The target is the phage XkdN-like tail assembly chaperone protein (TAC) from Streptosporangiaceae.

Target sequence: MNLISKDELWQVAADLPWEDVMLRRPPNGDVIGVMRLRGLTGAEVNEWQEQATEGNGKRRKQSKHAMALLVVKSTINEDGSQFFDAKDVLKVSQMPSYVLLQLTEVAMTLSGLGDDDEAKELIEGFVEGPSEGSTSD

Starting nanobody (VHH), numbered sequentially along the chain: EVQLLESGGGEVQPGGSLRLSCAASGFTFSLWRMSWYRQAPGKQREWVSHIKSNGSTEYAESVKGRFTISRDNAKNTLYLQMSSLRAEDTAVYYCARVGFLPELGLIVWGQGTLVTVKP

Here is the predicted structure of the unmutated complex.
């Protein structure tokens, strides 16, 4: 096994994972569109965590703004440019909860945060990882 | 589009072995927890096993020691090695991508592959 070169390392940094998420209109589930989400860089994850923990002077540990912030940072156009502006966070926070949760789960997973207890606490207040074997899917 | 395609089901004698495969496409397979479920005729679909992105595994008590879940991230493929099969293992087996959120995970199901254990 050879050590990675700088050029090989920069390919990893440039190749963020992404996924298209199908939006559906309740209650009938008709597809209304597709949103593209990507994984965040380490700097973007740090920024997200700082913003989520400092939103209210006395430090709130959870908020819908944490999920909306993540979705805003993670959503891209087909050409890779940002879909949302930072000013869209409030509007995104007001999307139907089932849509916001779906987008958040994909965004967290794409950034490698699906098993990160601190990141989960920011969005749901979970301290421990999920237990699939003890609950039905 | 996220797709999961199971294969490897069939008929086997009690005590026999089968290996199920699930070909995944349309997502970054290596980042996701992957699971096997099964559904016997007339019963609810039940969890069998999962494997996390870091390779850690869990099993339902009914299959511990007999079934082994594994993944090959280079081939985007999930496996279930089944050994010491019993009549009660007869079911349609489903590959699933399961989220980490406790209330509403995004679950993508495969089409299923039938395993029949005949005396």
């Amino acid at each position: 096994m050879n050590l990675i070169s700088k050029d090989e390392l920069w390919q990893v940094a440039a190749d963020l994972p992404w996924e298209d998420v199908m939006l559906r209109r309740p209650p009938n589930g008709d597809v209304i569109g597709v949103m593209r989400l990507r994984g965040l860089t380490g700097a973007e994850v740090n920024e997200w965590q700082e913003q989520a923990t400092e939103g209210n002077g006395k430090r709130r540990k959870q908020s819908k703004h944490a999920m909306a912030l993540l979705v805003v940072k993670s959503t891209i156009n087909e050409d890779g440019s940002q879909f949302f502006d930072a000013k869209d966070v409030l509007k995104v926070s007001q999307m139907p909860s089932y849509v916001l949760l779906q987008l958040t789960e994909v965004a967290m997973t794409l950034s490698g945060l699906g098993d990160d207890d601190e990141a989960k606490e920011l969005i749901e207040g979970f301290v421990e990882g999920p237990s699939e074997g003890s609950t039905s899917d | 589009e996220v797709q999961l395609l199971e294969s490897g089901g069939g008929e086997v004698q009690p005590g026999g072995s089968l290996r199920l495969s699930c070909a995944a496409s349309g997502f970054t397979f290596s980042l996701w927890r992957m699971s096997w479920y099964r559904q016997a005729p007339g019963k609810q679909r039940e969890w069998v096993s999962h494997i996390k992105s870091n390779g850690s595994t869990e099993y339902a008590e009914s299959v511990k020691g007999r079934f082994t879940i594994s993944r090959d991230n280079a081939k985007n493929t999930l496996y279930l090695q089944m050994s010491s099969l019993r009549a009660e293992d007869t079911a349609v087996y489903y590959c699933a991508r399961v989220g980490f959120l406790p209330e509403l995970g995004l679950i993508v199901w495969g089409q299923g592959t039938l395993v029949t254990v005949k005396p």

Every structure and binding outcome described here is computationally predicted, not measured.

## Variant 1: L106N/I107Y

L106N/I107Y, in the binder's CDR3, leaves predicted binding about the same. L106 rests against target Q102, whereas N106 hydrogen-bonds to target E105. I107 has no consistent partner, and Y107 only grazes target T135. The pose shifts, apparently trading one modest interaction for another, and the starting sequence remains the working design.

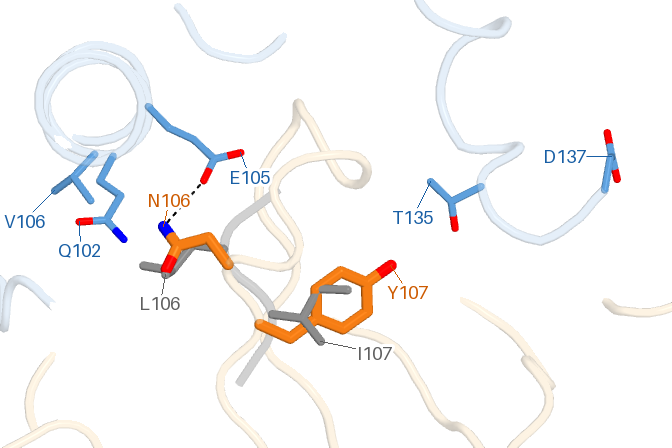
L106N/I107Y with target Q102, E105 and T135, showing old side chains in gray, new ones in orange and target residues in blue. Here and below, any dashes link polar atoms that lie close in one sampled model; a bond that most other predictions lack is treated as absent in the text.

## Variant 2: L101P

The CDR3 substitution L101P is predicted to weaken binding greatly. Binder L101 lies against target E105 and hydrogen-bonds to it through the backbone, but with proline the nanobody cannot be placed reliably. Proline lacks an amide hydrogen and restricts the backbone, so it probably breaks that bond or distorts the loop.

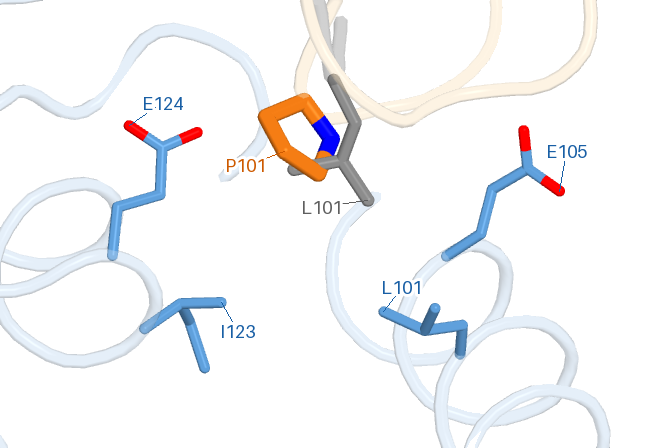
Binder L101P with target L101, E105, I123 and E124.

## Variant 3: L101R

L101R, at the same position, gives a far better predicted binder and becomes the working design. Where leucine offers target E105 only a backbone bond and packing, arginine forms a salt bridge with it. It also hydrogen-bonds to target T104 and the backbone of target L101, and touches target E124, while binder L106 gains contact with E105. A long, positive hydrogen-bond donor seems well matched to this acidic helical surface.

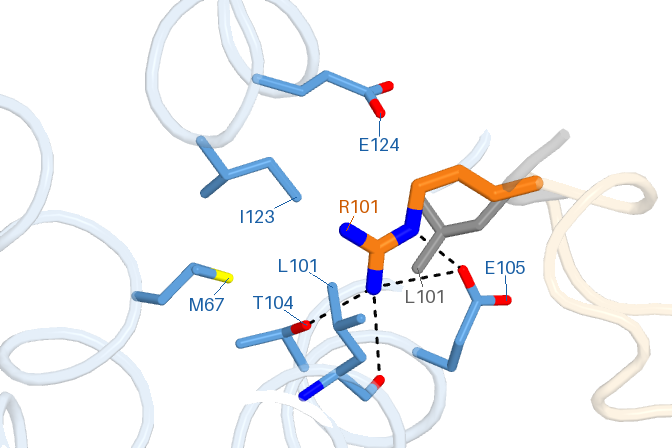
Binder L101R with target L101, T104, E105 and E124.

## Variant 4: P102R

P102R, next along CDR3, makes little difference to predicted binding and is not kept. Proline has no lasting contact, while arginine reaches target E132. Binder R101 gains contact with target L101 as binder L104 loses it, so the small changes may cancel.

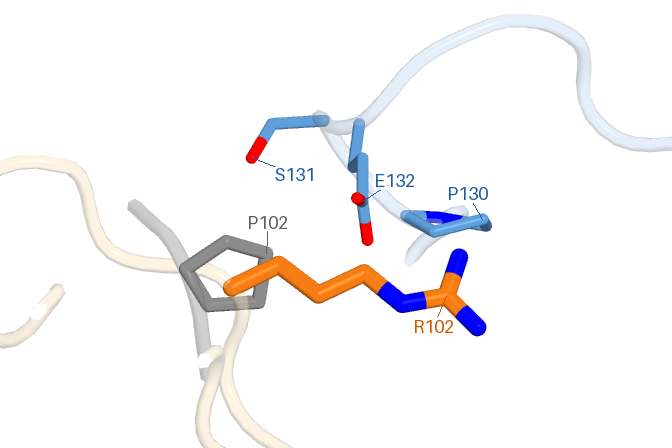
P102R with target P130, S131 and E132.

## Variant 5: G99E/R101Q

With G99E/R101Q in CDR3, the nanobody is a much poorer predicted binder. Binder G99 sits at the edge of target E105 and R101 pairs with its charge, whereas the variant has no dependable placement. Adding an acid beside E105 while removing the positive partner plausibly causes repulsion, though the two effects cannot be separated.

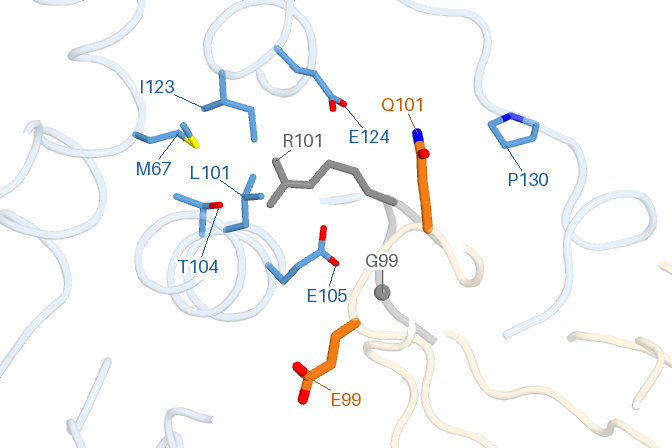
G99E/R101Q laid onto the earlier design's pose, with target T104, E105 and E124.

## Variant 6: P102R/G105F

The CDR3 pair P102R/G105F is predicted to strengthen binding, and both substitutions join the working design. Neither original residue holds a contact. R102 now forms a salt bridge with target E128, hydrogen-bonds to the backbone of target P130 and touches target E132, while F105 lies against target P26 and Y98. Binder G99 also gains a backbone hydrogen bond to target E105.

Since P102R alone is neutral, phenylalanine appears to make the difference, through its own ring packing or in cooperation with R102.

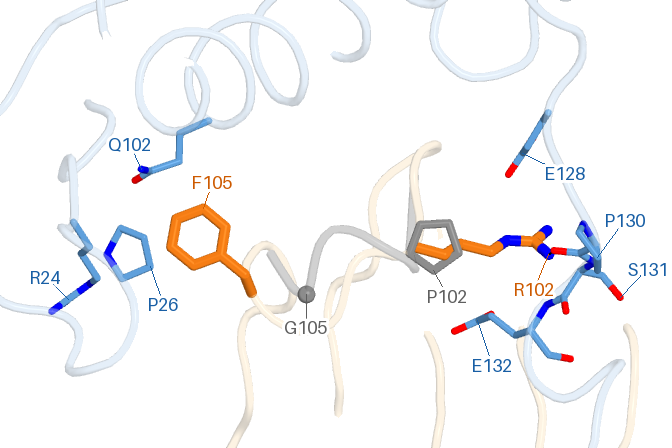
P102R/G105F with target P26, E128, P130 and E132.

## Variant 7: R97S

R97S, at the base of CDR3, sharply weakens predicted binding. Binder R97 forms a salt bridge with target E19, and with serine no convincing complex emerges. A short, neutral side chain cannot replace that charge pair, which is probably an anchor.

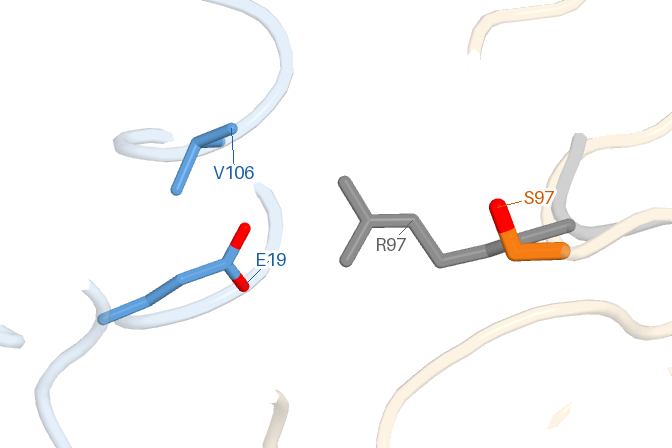
R97S laid onto the earlier design's pose, with target E19 and V106.

## Variant 8: R33K

Predicted binding is essentially unchanged by R33K in CDR1, so the working design stands. Arginine only brushes target D115 and E132, and lysine makes no persistent contact. Binder S35, Y37 and W47 also let go of E132, suggesting that their contacts there contribute little.

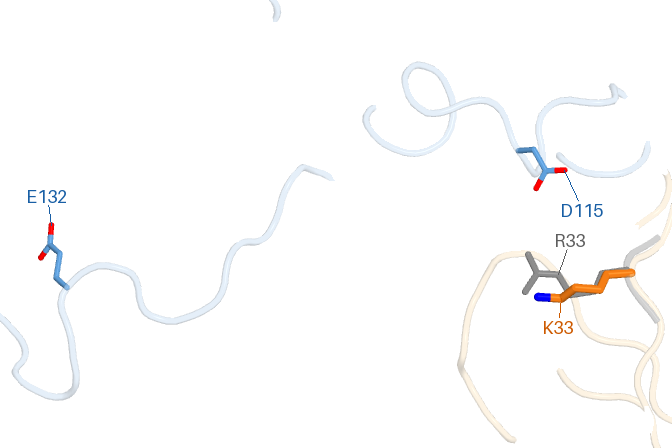
R33K with target D115 and E132.

## Variant 9: R102F/F105G

R102F/F105G in CDR3 yields a far poorer predicted binder. F102 keeps none of arginine's contacts with target E128, P130 and E132, and G105 has no ring to set against target P26 and Y98. Binder S35, Y37 and W47 lose E132 as well. Either substitution could contribute, since polar and aromatic interactions disappear together.

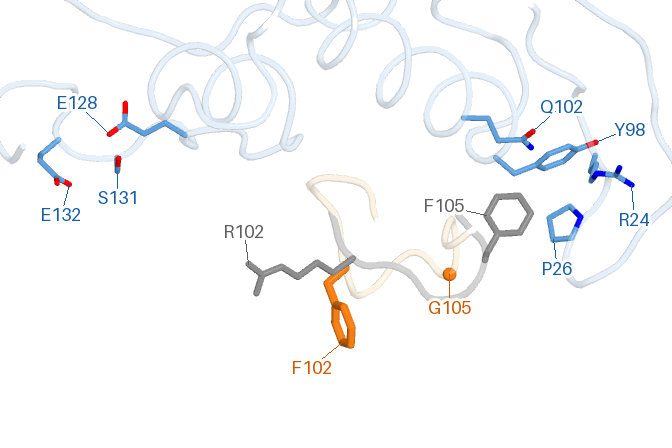
R102F/F105G with target P26, Y98, E128 and E132.

## Variant 10: S35T

S35T in CDR1 is about as good a predicted binder as the working design and is not carried forward. Serine hydrogen-bonds to target E132. Threonine does not, despite keeping a hydroxyl, and binder Y37 loses its bond there too. These bonds again look dispensable.

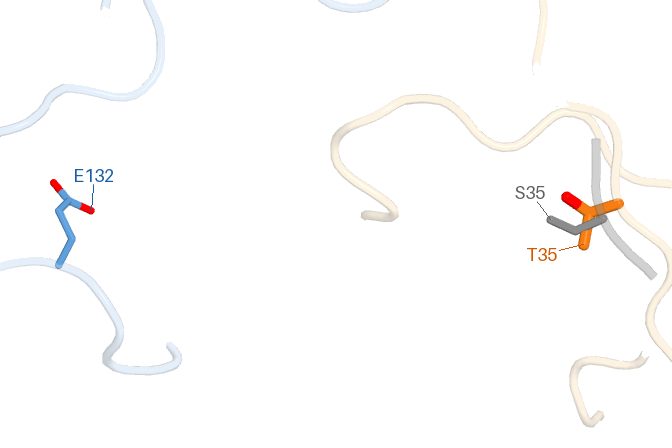
S35T with target E132.

## Variant 11: W32F/R101Y

W32F/R101Y, spanning CDR1 and CDR3, is predicted to weaken binding severely. Binder W32 covers target E105, V106 and T109, while R101 forms salt bridges with target E105 and E124. The variant's position on the target is uncertain. Phenylalanine offers less surface and tyrosine no positive charge, and either loss could be responsible.

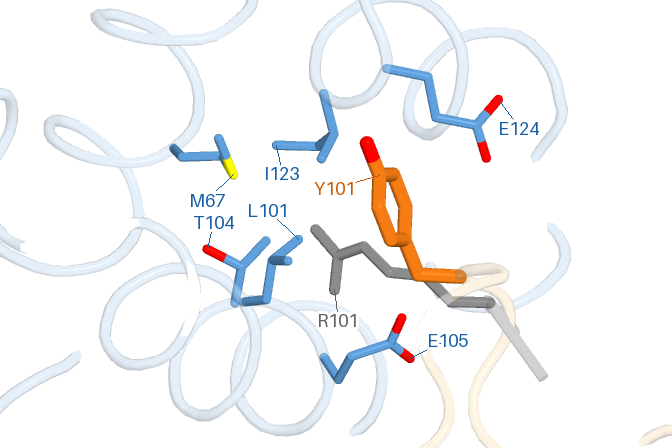
The R101Y substitution with target T104, E105 and E124.

## Variant 12: W32Y/L106G

A much poorer predicted binder results from W32Y/L106G, again in CDR1 and CDR3. Binder W32 and L106 lie along the same helical stretch, with L106 touching target L101, Q102 and E105. With both made smaller, no trustworthy binding mode is found, although R101 remains. Lost packing is a likely cause, and glycine may also loosen the loop.

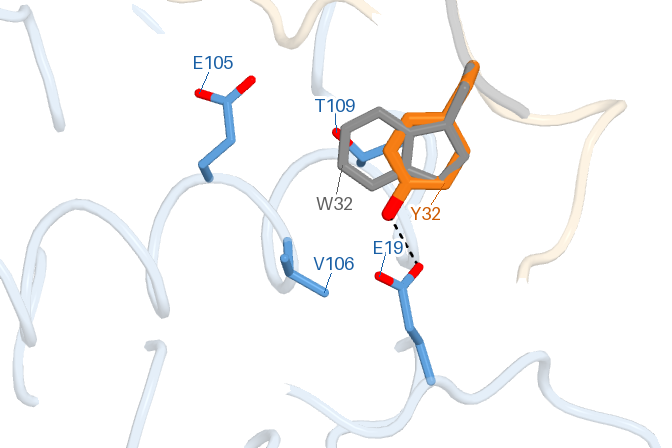
The W32Y substitution with target E105, V106 and T109.

## Variant 13: R101L/R102Y

R101L/R102Y in CDR3 greatly weakens predicted binding. Leucine keeps the backbone bond to target E105 and touches target K120, I123 and E124, but arginine's salt bridges and side-chain hydrogen bonds are gone. Y102 meets target L101 in place of E128, P130 and E132, and binder G99 loses its bond to E105. Packing seems a poor replacement for charge pairing on this surface.

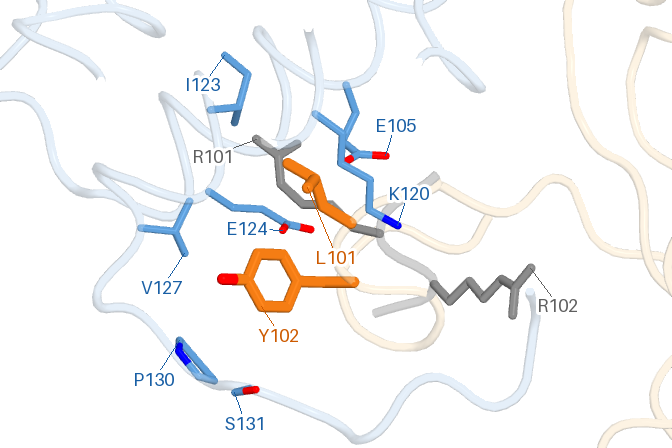
R101L/R102Y with target E105, K120, I123, E124 and P130.

## Variant 14: G99L/F100M

The CDR3 variant G99L/F100M is a far poorer predicted binder. L99 touches target E105 but lacks glycine's backbone bond to it. M100 keeps its own backbone bond and its contacts with target E105 and G114, yet loses those phenylalanine makes with target M108, K120 and I123.

The pose shifts, and new contacts, including a hydrogen bond from binder S53 to target D115, do not compensate. Crowding at position 99, loss of the ring at 100, or both may explain this.

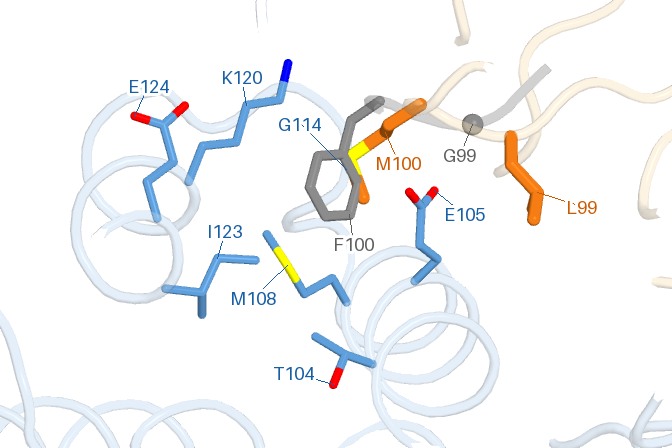
G99L/F100M with target E105, M108, G114, K120 and I123.

## Variant 15: R102D/F105G

R102D/F105G in CDR3 is predicted to weaken binding. Neither new residue engages the target, so the salt bridge to target E128 and the packing against target P26 and Y98 vanish, and the pose shifts. Aspartate would seem ill suited to these acidic surroundings, yet the penalty is smaller than for R102F/F105G. The contacts do not explain that difference.

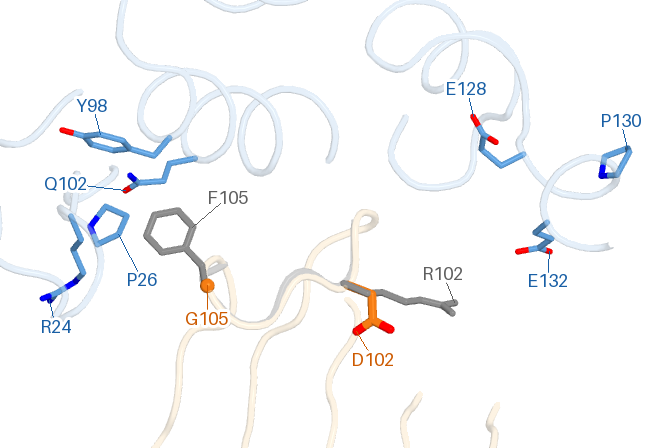
R102D/F105G with target P26, Y98, E128 and E132.

## Variant 16: R97H

R97H, at the CDR3 base, makes a much poorer predicted binder. Arginine's salt bridge with target E19 gives way to a complex that cannot be modelled with confidence. Histidine is shorter and mostly uncharged at neutral pH, so, like serine, it probably lacks the necessary reach and charge.

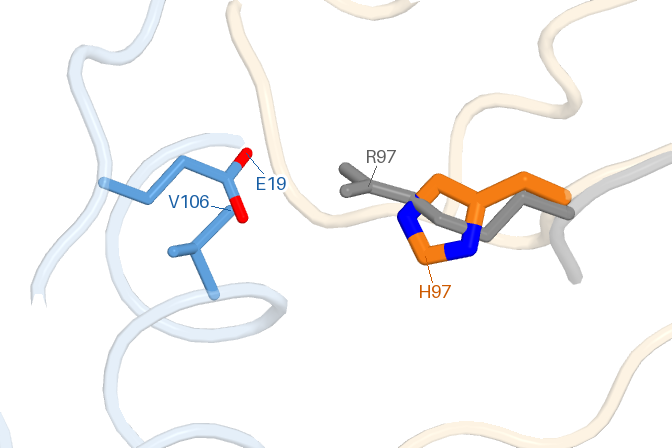
R97H with target E19 and V106.

## Variant 17: R33N/E58G

R33N/E58G, in CDR1 and CDR2, strengthens predicted binding and becomes the working design. Binder R33 only skims target D115 and E132, and N33 has no regular contact, nor does either residue at position 58. Binder S35, Y37 and W47 lose their hold on E132. The contacts do not account for the gain, and neither substitution can be credited alone.

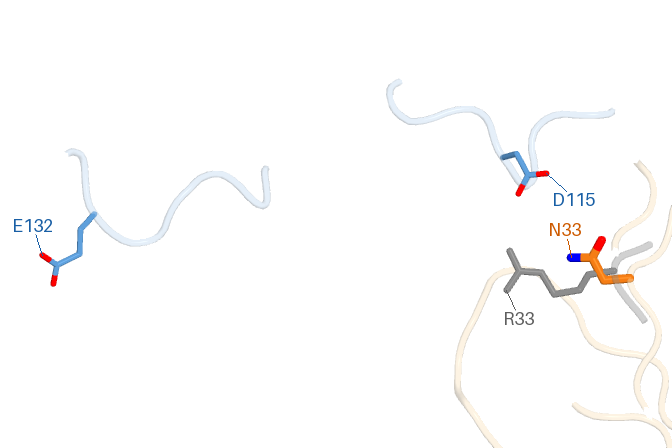
The R33N substitution with target D115 and E132.

## Variant 18: R101L

R101L, restoring the starting CDR3 residue, is predicted to weaken binding by a large margin. Leucine retains only the backbone bond to target E105, giving up the salt bridges to E105 and E124 and the hydrogen bonds to target T104 and L101. The pose shifts, and binder G99, F100 and F105 each lose an interaction. This single substitution suggests that arginine both grips the target and positions the surrounding loop.

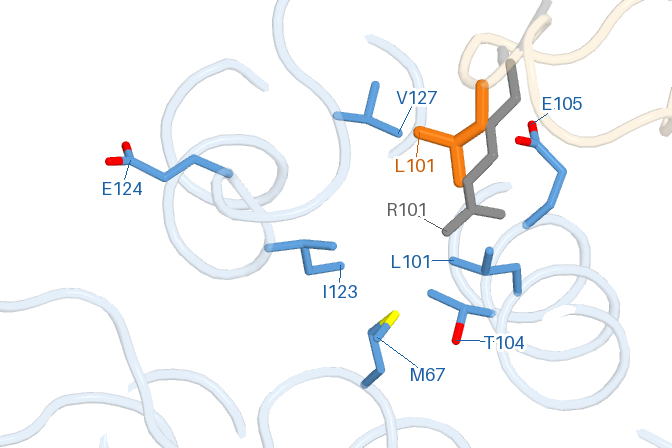
Binder R101L with target L101, T104, E105 and E124.

## The final design

The best design is variant 17, which carries R33N/E58G/L101R/P102R/G105F relative to the starting nanobody. It is a far better predicted binder than the start, with a confidently modelled interface.

Final sequence: EVQLLESGGGEVQPGGSLRLSCAASGFTFSLWNMSWYRQAPGKQREWVSHIKSNGSTGYAESVKGRFTISRDNAKNTLYLQMSSLRAEDTAVYYCARVGFRRELFLIVWGQGTLVTVKP

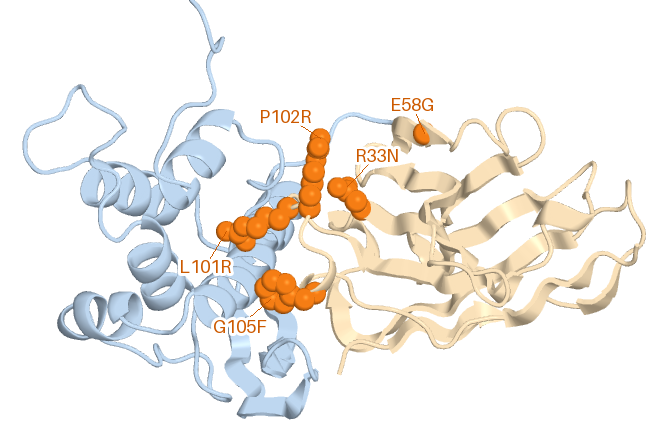
The whole final complex, with the target in pale blue, the binder in pale orange and side chains that differ from the start as orange spheres.

## What this target wants from a binder

The predictions favor long, positive side chains facing the target's glutamates. Binder R101 pairs with target E105 and E124, and binder R97 with target E19. Backbone hydrogen bonds from binder G99, F100 and R101 also converge on E105, making it the center of the site.

Around that center, the models favor large aromatic and hydrophobic residues. Binder F100 meets target M108, K120 and I123, and binder W32 covers target V106 and T109. Binder F105 reaches target P26 and Y98 and, with binder L106, lies against target L101 and Q102. Support for these positions comes from paired substitutions, and asparagine is tolerated at 106 in one early pair. Binder F27 contacts target E19 and binder L31 contacts target P17 and L110, but neither is varied.

The predictions argue against replacing R97 or R101, and against putting proline at 101. Less directly, they disfavor enlarging G99, shrinking W32 or F100, and placing glycine at 105 or 106. R102 is reasonable to keep alongside F105, although it is not among the final design's main contacts, and N33 with G58 is favored for reasons that remain unclear. Contacts from binder S35, Y37 and W47 to target E132 can be lost without an evident cost to predicted binding.